The target is a DUF1367 family protein, possibly a single domain of it, and the binder is a nanobody.

Target sequence: MGLTFPRNPKFHRRFFALLDVGFDAWEPNRKRKSYKGREMVKNRDQFREDVIILAGHYEQTFDLKGRMVIRAKSIKFARMDDVQFERLYQDVIAVLLREVCVHYKDRAELDDTVDRILGFAS

Starting nanobody: QVQLVESGGGLVQPGGSLRLSCAASRSLSSFFLVGWYRQAPGKERESVASHLKLGGTFYADSVKGRFTISRDNAKNTVYLQMNSLKPEDTAVYYCTTRLYGTTEHSWGQGTQVTVSS

Predicted starting complex, target first:
Amino acid sequence: MGLTFPRNPKFHRRFFALLDVGFDAWEPNRKRKSYKGREMVKNRDQFREDVIILAGHYEQTFDLKGRMVIRAKSIKFARMDDVQFERLYQDVIAVLLREVCVHYKDRAELDDTVDRILGFAS
Amino acid sequence: QVQLVESGGGLVQPGGSLRLSCAASRSLSSFFLVGWYRQAPGKERESVASHLKLGGTFYADSVKGRFTISRDNAKNTVYLQMNSLKPEDTAVYYCTTRLYGTTEHSWGQGTQVTVSS
């Protein structure tokens, strides 16, 4: 990421901790545990991008062959205030609770998990 | 893997319309996106239209305004309405989908669309 402005390391760290909680909780192969066979391989970078896109933070672009590609927008953490960041963060929480983190009761439980992880990293 | 079965292809005159259907063997709600690709003889497969789970739709410039993608989650079916067809739309059309957080697509067998004057 080629940013020319100071980054906001607090927002960046919190945001990606949330995505990592989601990735670690995601079990795409759950229904396949009854037999030995080829499992789907989780890809952390693709998961992060997919969640950001589903949270509404995307753009249409084109690859070198002119094919349409949908990509996550770059997130400018250094230019966000607390309100803008909280909105993005809550949009991502909503995606994770709906699509991935089915064992979590509500937003507060997921947010508490992220806070505990950040406490260990602080 | 999900099984995808396309139907609705055929021979049509320029200016005509076709509606392609893609029936999925499991709920579409599990997938990040569903879409249509096409491949003409001697050309690479190209994206035509995509439908994100949350309602976003995207189209190649060459079909924008003429083609409409839609989905029916209750029937696990994706549609491509193709209007104002042109000879350059002639191709095999493939339905595709992908799970969240994976890179592998599932593809159907394809259905031939031929636009001939």
């Amino acid at each position: 990421m080629g940013l020319t402005f100071p980054r906001n390391p607090k927002f960046h760290r919190r945001f990606f901790a949330l995505l990592d909680v989601g990735f670690d909780a995601w079990e795409p192969n759950r229904k396949r545990k009854s037999y030995k066979g080829r499992e789907m391989v989780k890809n952390r970078d693709q998961f992060r991008e997919d969640v950001i896109i589903l949270a509404g933070h995307y753009e249409q672009t084109f690859d070198l062959k002119g094919r349409m590609v949908i990509r996550a927008k770059s997130i400018k953490f250094a230019r966000m205030d607390d309100v803008q960041f909280e909105r993005l963060y809550q949009d991502v929480i909503a995606v994770l609770l709906r699509e991935v983190c089915v064992h979590y009761k509500d937003r507060a439980e997921l947010d508490d998990t992220v806070d505990r992880i950040l406490g260990f990293a602080s | 893997q999900v099984q995808l079965v396309e139907s609705g292809g055929g021979l049509v005159q320029p200016g005509g319309s076709l509606r392609l259907s893609c029936a999925a063997s499991r709920s579409l709600s599990s997938f990040f996106l569903v879409g249509w690709y096409r491949q003409a003889p001697g050309k690479e497969r190209e994206s035509v239209a995509s439908h994100l789970k949350l309602g976003g739709t995207f189209y190649a410039d060459s079909v924008k305004g003429r083609f409409t993608i839609s989905r029916d989650n209750a029937k696990n079916t994706v549609y491509l309405q193709m209007n104002s067809l042109k000879p350059e739309d002639t191709a095999v059309y493939y339905c595709t989908t992908r799970l969240y957080g994976t890179t592998e697509h599932s593809w159907g067998q394809g259905t031939q669309v031929t636009v001939s004057s």

Both chains are numbered sequentially, without an antibody scheme. Every structure and every effect on binding here is computed, not measured.

The nanobody starts with CDR1 residue F32 against target helix residues D50, I53 and L54. In CDR2, F58 rests on the target's strands and K53 pairs with target E99. CDR3 spans helices and loops, its R98 forming a salt bridge with target D50. Each variant is built on the best design so far, the working design, and compared with it.

## Position 100

Within the binder, Y100L greatly increases predicted affinity. This CDR3 tyrosine lay against target W26, L54 and E99. Leucine instead meets W26, F47 and D50 and gains a backbone hydrogen bond to W26, suggesting that a smaller hydrophobic group seats the loop better. Y100L enters the working design.

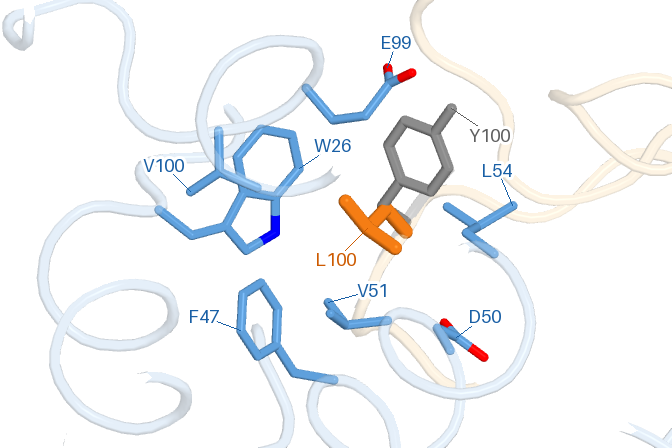
Y100L near target W26, F47 and D50, with the old side chain gray, the new one orange and target residues blue. Dashes in these pictures mark polar contacts in a single prediction; the discussion ignores those that don't recur across predictions.

## Position 101

With G101L included, the binder is expected to fall far short of the working design. The glycine's backbone hydrogen-bonds to target N43 and D50, whereas the leucine variant cannot be placed reliably. So close an approach probably leaves little room for a side chain.

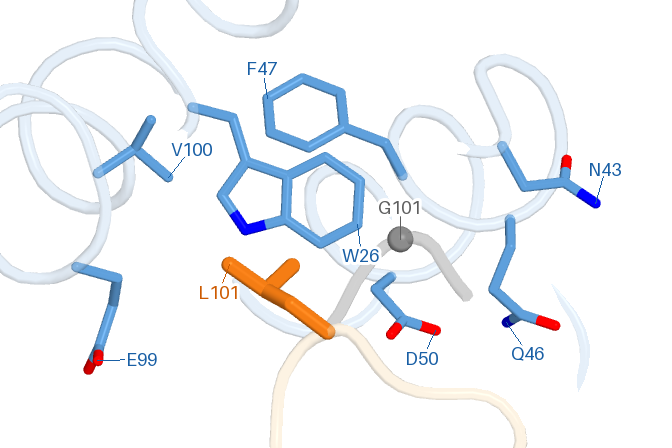
G101L with target N43, Q46, F47 and D50.

## Position 54

If tested, L54Y should come out about level with the working design. The CDR2 leucine touches target L54 and R98; tyrosine keeps both and adds hydrogen bonds to target R98 and E99. The extra bonds bring no evident benefit, and leucine stays.

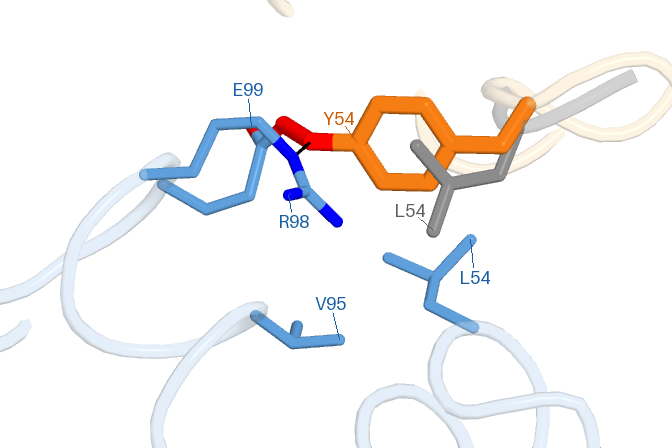
L54Y with target L54, R98 and E99.

## Positions 54 and 101

With L54Y/G101A, predicted affinity decreases. Since L54Y alone was neutral, alanine is the likely cause. It retains glycine's hydrogen bonds and touches target F47, but binder L100 loses its bond to target W26, and binder T103 leaves target Q46. Even a methyl group seems to disturb the loop.

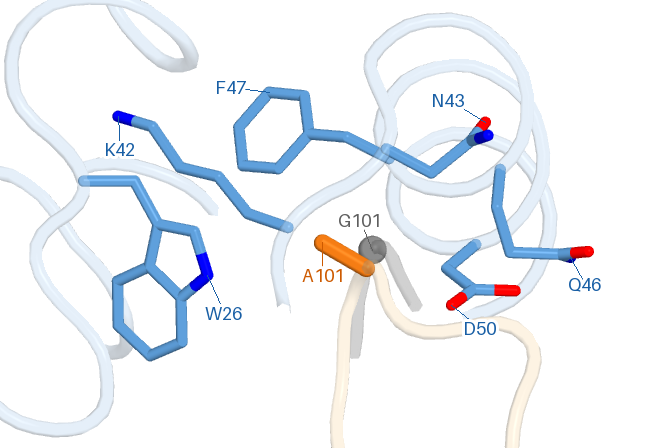
G101A with target W26, N43, F47 and D50.

## Positions 54, 59, 100 and 104

Variant L54M/Y59I/L100N/E104Q is predicted to be strongly affinity-lowering. No reliable binding mode emerges, so new contacts cannot be read. Binder Y59 and E104 only grazed the target, making polar asparagine in L100's place against target W26 and F47 a plausible, unisolated culprit.

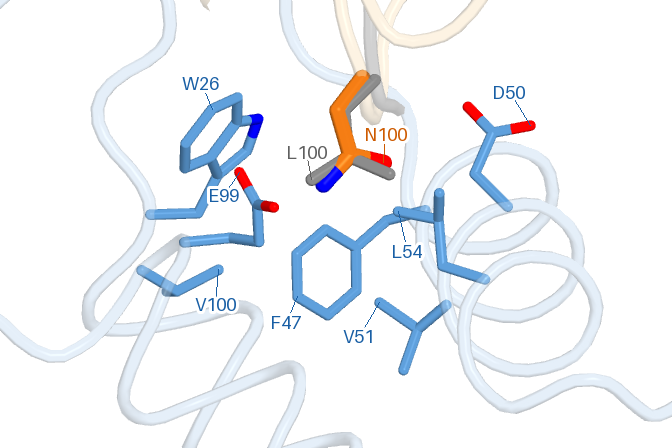
L100N with target W26, F47 and D50.

## Positions 32 and 101

On this prediction, F32S/G101L would make binding much weaker. The complex is again too uncertain to interpret. Serine removes the ring lying on the target helix, but G101L alone was already this damaging, so we learn little about F32.

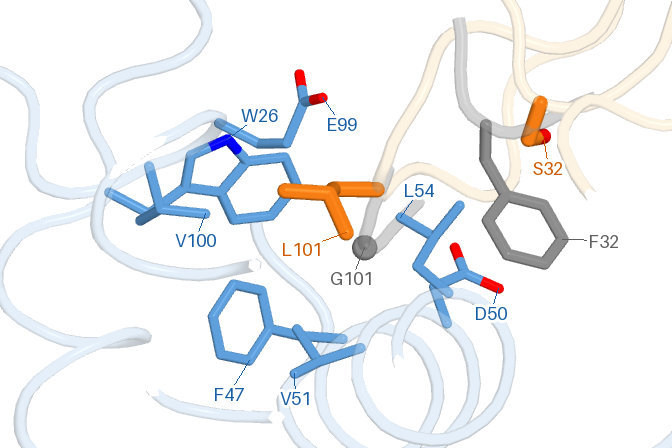
F32S/G101L with target W26, F47, D50 and L54.

## Positions 54 and 59

The L54Q/Y59T change leaves modelled affinity essentially unaltered. Glutamine only brushes target L54 and R98, where leucine packed, while T59 gains a backbone hydrogen bond to target Q60. Either the effects cancel or neither matters much, and neither substitution is kept.

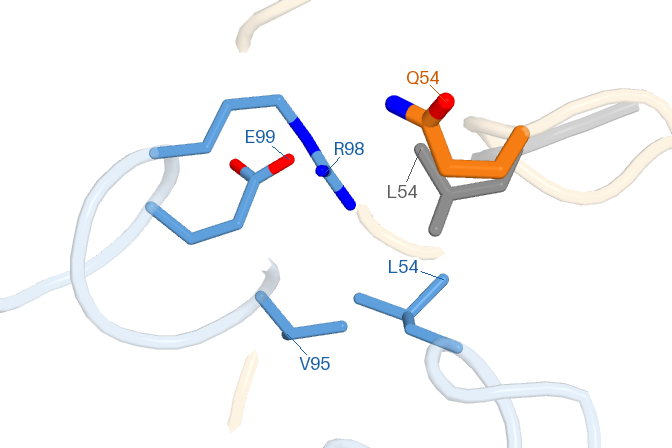
L54Q with target L54, R98 and E99.

## Position 50

Carrying S50E, the binder should track the working design closely. This CDR2 serine scarcely reaches target M68, and glutamate merely skims M68 and I70. The position looks too peripheral for the charge to matter, and serine stays.

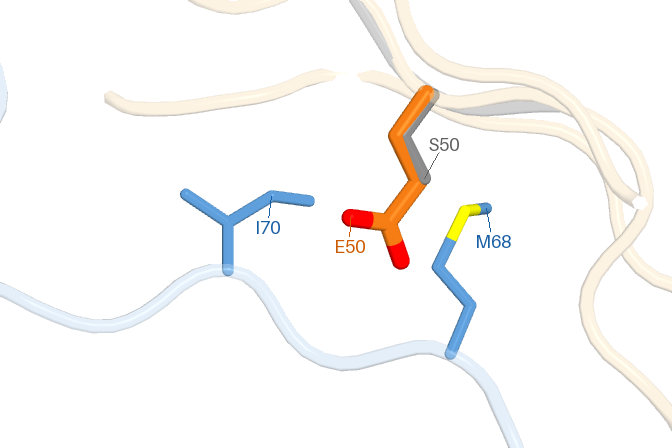
S50E with target M68 and I70.

## Positions 99 and 100

In a test, L99W/L100W should finish far behind the working design. Binder W99 rests on target M40 as leucine did. W100 spreads onto target V51, L54, E99 and V100 but loses W26, hydrogen bond included. Recalling the original tyrosine, I suspect large rings fit poorly at 100, though W99 may contribute.

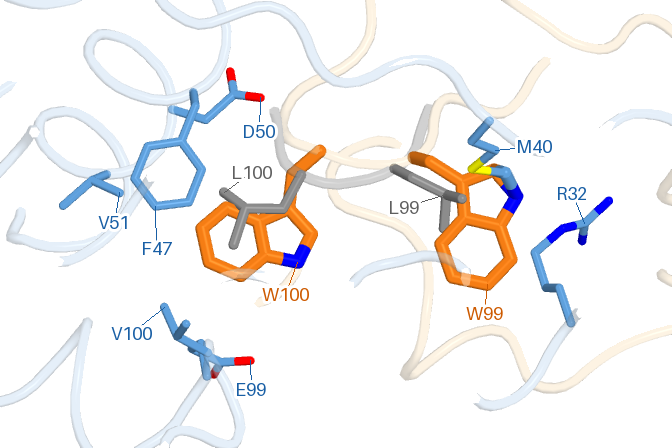
L99W/L100W with target M40, F47, D50 and V51.

## Positions 32, 58, 98 and 104

With F32H/F58V/R98K/E104Y, affinity will probably drop sharply. Binder H32 hydrogen-bonds to target D50, K98 preserves the salt bridge, and Y104 reaches target M40 and V41. However, V58 loses target Y58, and binder T103 leaves target N43 and Q46. Lost packing may outweigh the gains, but no single substitution can be blamed.

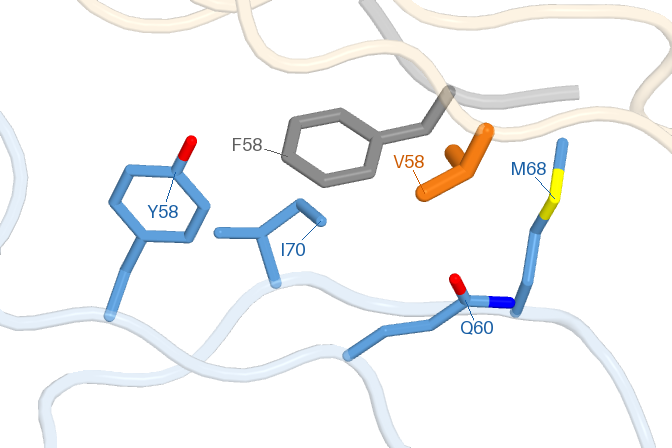
F58V with target Y58, Q60, M68 and I70.

## Position 32

Variant F32N is computed to be affinity-lowering. Asparagine still touches target D50 and L54 but no longer I53. This largely nonpolar helix face apparently prefers phenylalanine's broad hydrophobic ring.

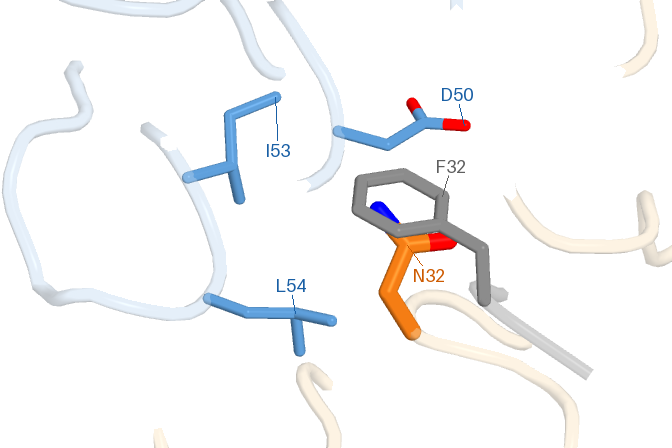
F32N with target D50, I53 and L54.

## Positions 52 and 99

By this prediction, L52W/L99N would weaken binding. Binder L52 sat against target I53, whereas tryptophan only grazes I70. Binder N99 still meets target M40, but offers a polar amide to a nonpolar side chain. Either change could explain the loss.

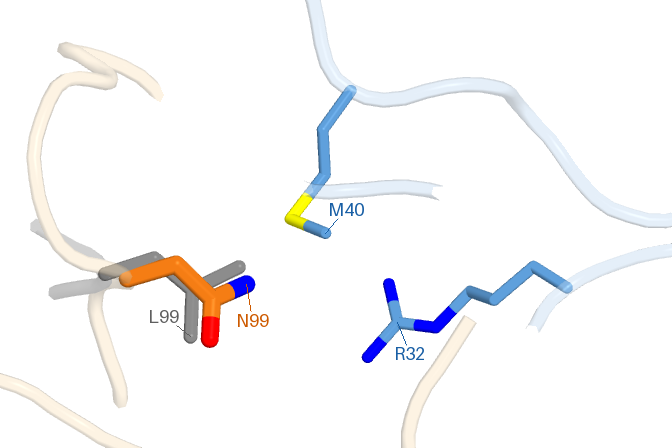
L99N with target R32 and M40.

## Positions 52 and 54

In the binder, L52V/L54I hardly alters predicted affinity. Valine moves from target I53 to I70, while isoleucine gives up target R98 for I53 and keeps target L54. Exchanging aliphatic residues seems simply to redistribute the packing, and the working design stands.

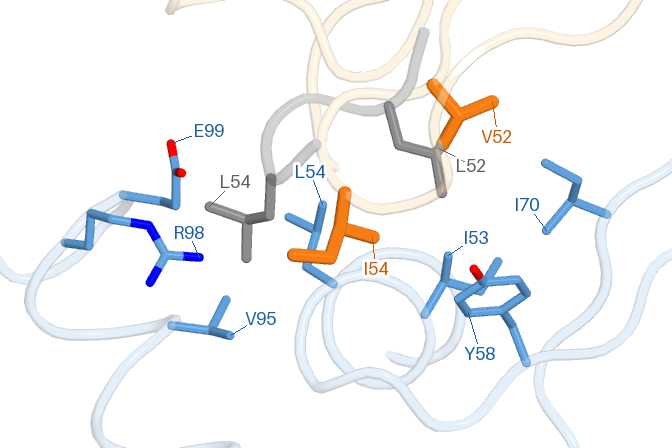
L52V/L54I with target I53, L54, I70 and R98.

## Positions 52 and 55

With L52I/G55L, the binder is expected to outbind the working design. I52 shifts from target I53 to I70. Where glycine made no lasting contact, L55 covers target I53, L54 and Y58, plausibly filling a hydrophobic patch between helix and strand. Framework E44 also gains a salt bridge with target R67, although binder L54 and F58 lose some packing. Neither substitution is tested alone, and both are carried forward.

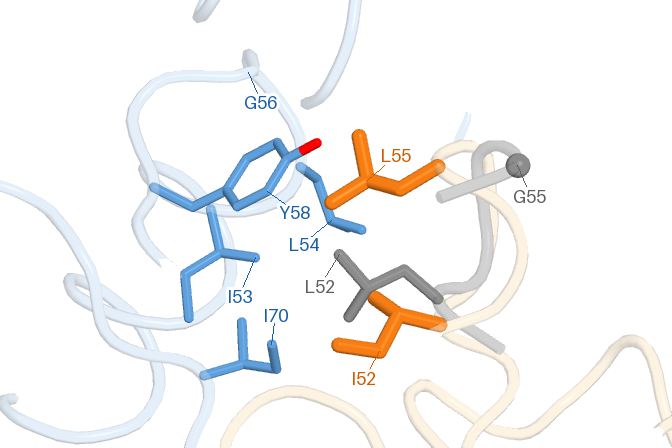
L52I/G55L with target I53, L54, Y58 and I70.

## Positions 54, 99, 102 and 105

If tested, L54R/L99Y/T102Y/H105Y should come out ahead of the working design. Binder Y99 keeps leucine's contact with target M40 and adds a hydrogen bond to R32. Y102 trades threonine's contact with target P28 for packing on R32, M40, V41 and K42, and hydrogen-bonds to E27. Tyrosine's ring and hydroxyl plausibly suit these mixed polar and nonpolar loops.

Binder Y105 only grazes target Y35, though neighbouring S106 and W107 now settle against it. Binder R54 sits near the like-charged target R98, so it may just be tolerated. All four are kept, their separate contributions unknown.

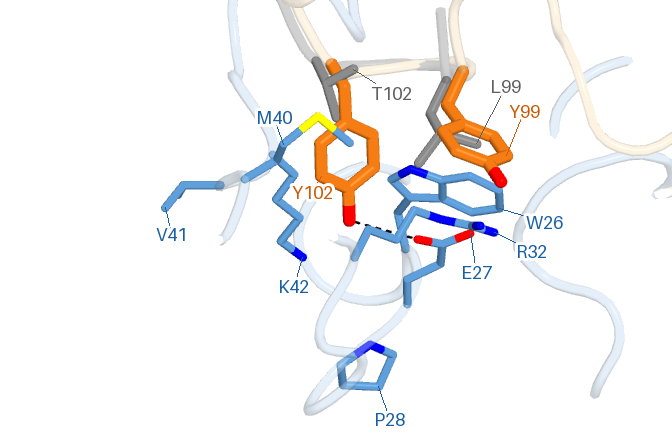
L99Y/T102Y with target E27, R32, M40, V41 and K42.

## Positions 58 and 103

With F58G/T103S, affinity is predicted to fall. Glycine removes the ring covering target Y58, Q60, M68 and I70, and serine barely reaches target N43 and Q46, where threonine packed. The nanobody shifts, and its E44 loses the salt bridge with target R67. Both substitutions strip away packing, so either may be responsible.

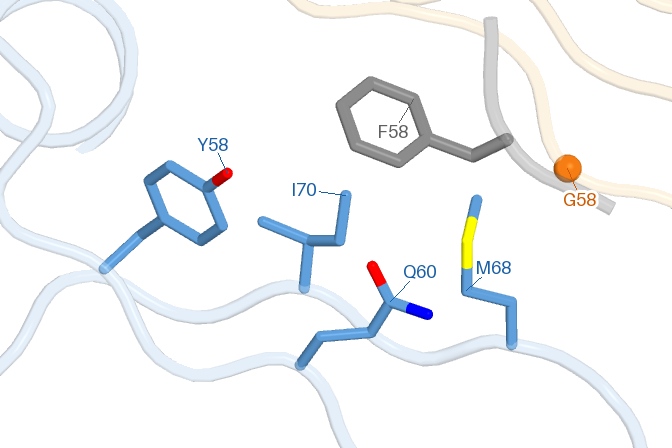
F58G with target Y58, Q60, M68 and I70.

## Position 106

Variant S106R is modelled as affinity-lowering. This CDR3 arginine keeps serine's contact with target Y35 and adds a hydrogen bond to the S34 backbone, but binder Y99 loses its hold on target R32. The long, positive side chain may unsettle this basic loop, so serine stays.

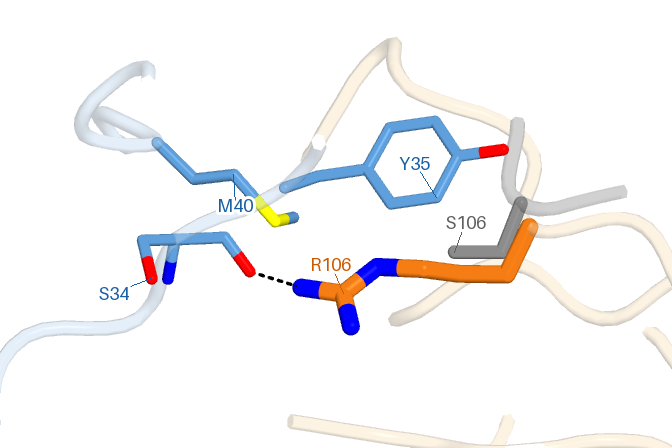
S106R with target S34, Y35 and M40.

## The design and its target

The best design overall carries L52I/L54R/G55L/L99Y/L100L's neighbours aside, so to state it in full: L52I/L54R/G55L/L99Y/Y100L/T102Y/H105Y. It is predicted to bind far better than the start, through a confidently modelled interface.

Final sequence: QVQLVESGGGLVQPGGSLRLSCAASRSLSSFFLVGWYRQAPGKERESVASHIKRLGTFYADSVKGRFTISRDNAKNTVYLQMNSLKPEDTAVYYCTTRYLGYTEYSWGQGTQVTVSS

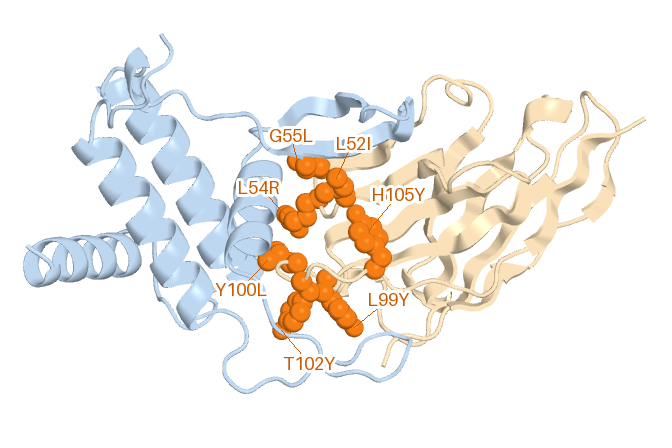
The final complex, target pale blue and binder pale orange, with side chains that differ from the start as orange spheres.

The predictions favor leucine at binder position 100, against target W26 and F47, beside a glycine at 101 whose backbone reaches target N43 and D50. They favor phenylalanine at 32 on the target helix. Evidence from combined substitutions also supports phenylalanine at 58 on the strands, aliphatic residues at 52 and 55, and tyrosines at 99 and 102 on the loops around target R32 and M40. Salt bridges from binder E44, K53 and R98 persist, though their worth is never isolated, while binder positions 50 and 54 appear permissive.

The predictions argue against side chains at 101, asparagine at 32 and arginine at 106, and probably against large rings or polar groups at 100. On this target, an added hydrogen bond does not appear to repay disturbed packing.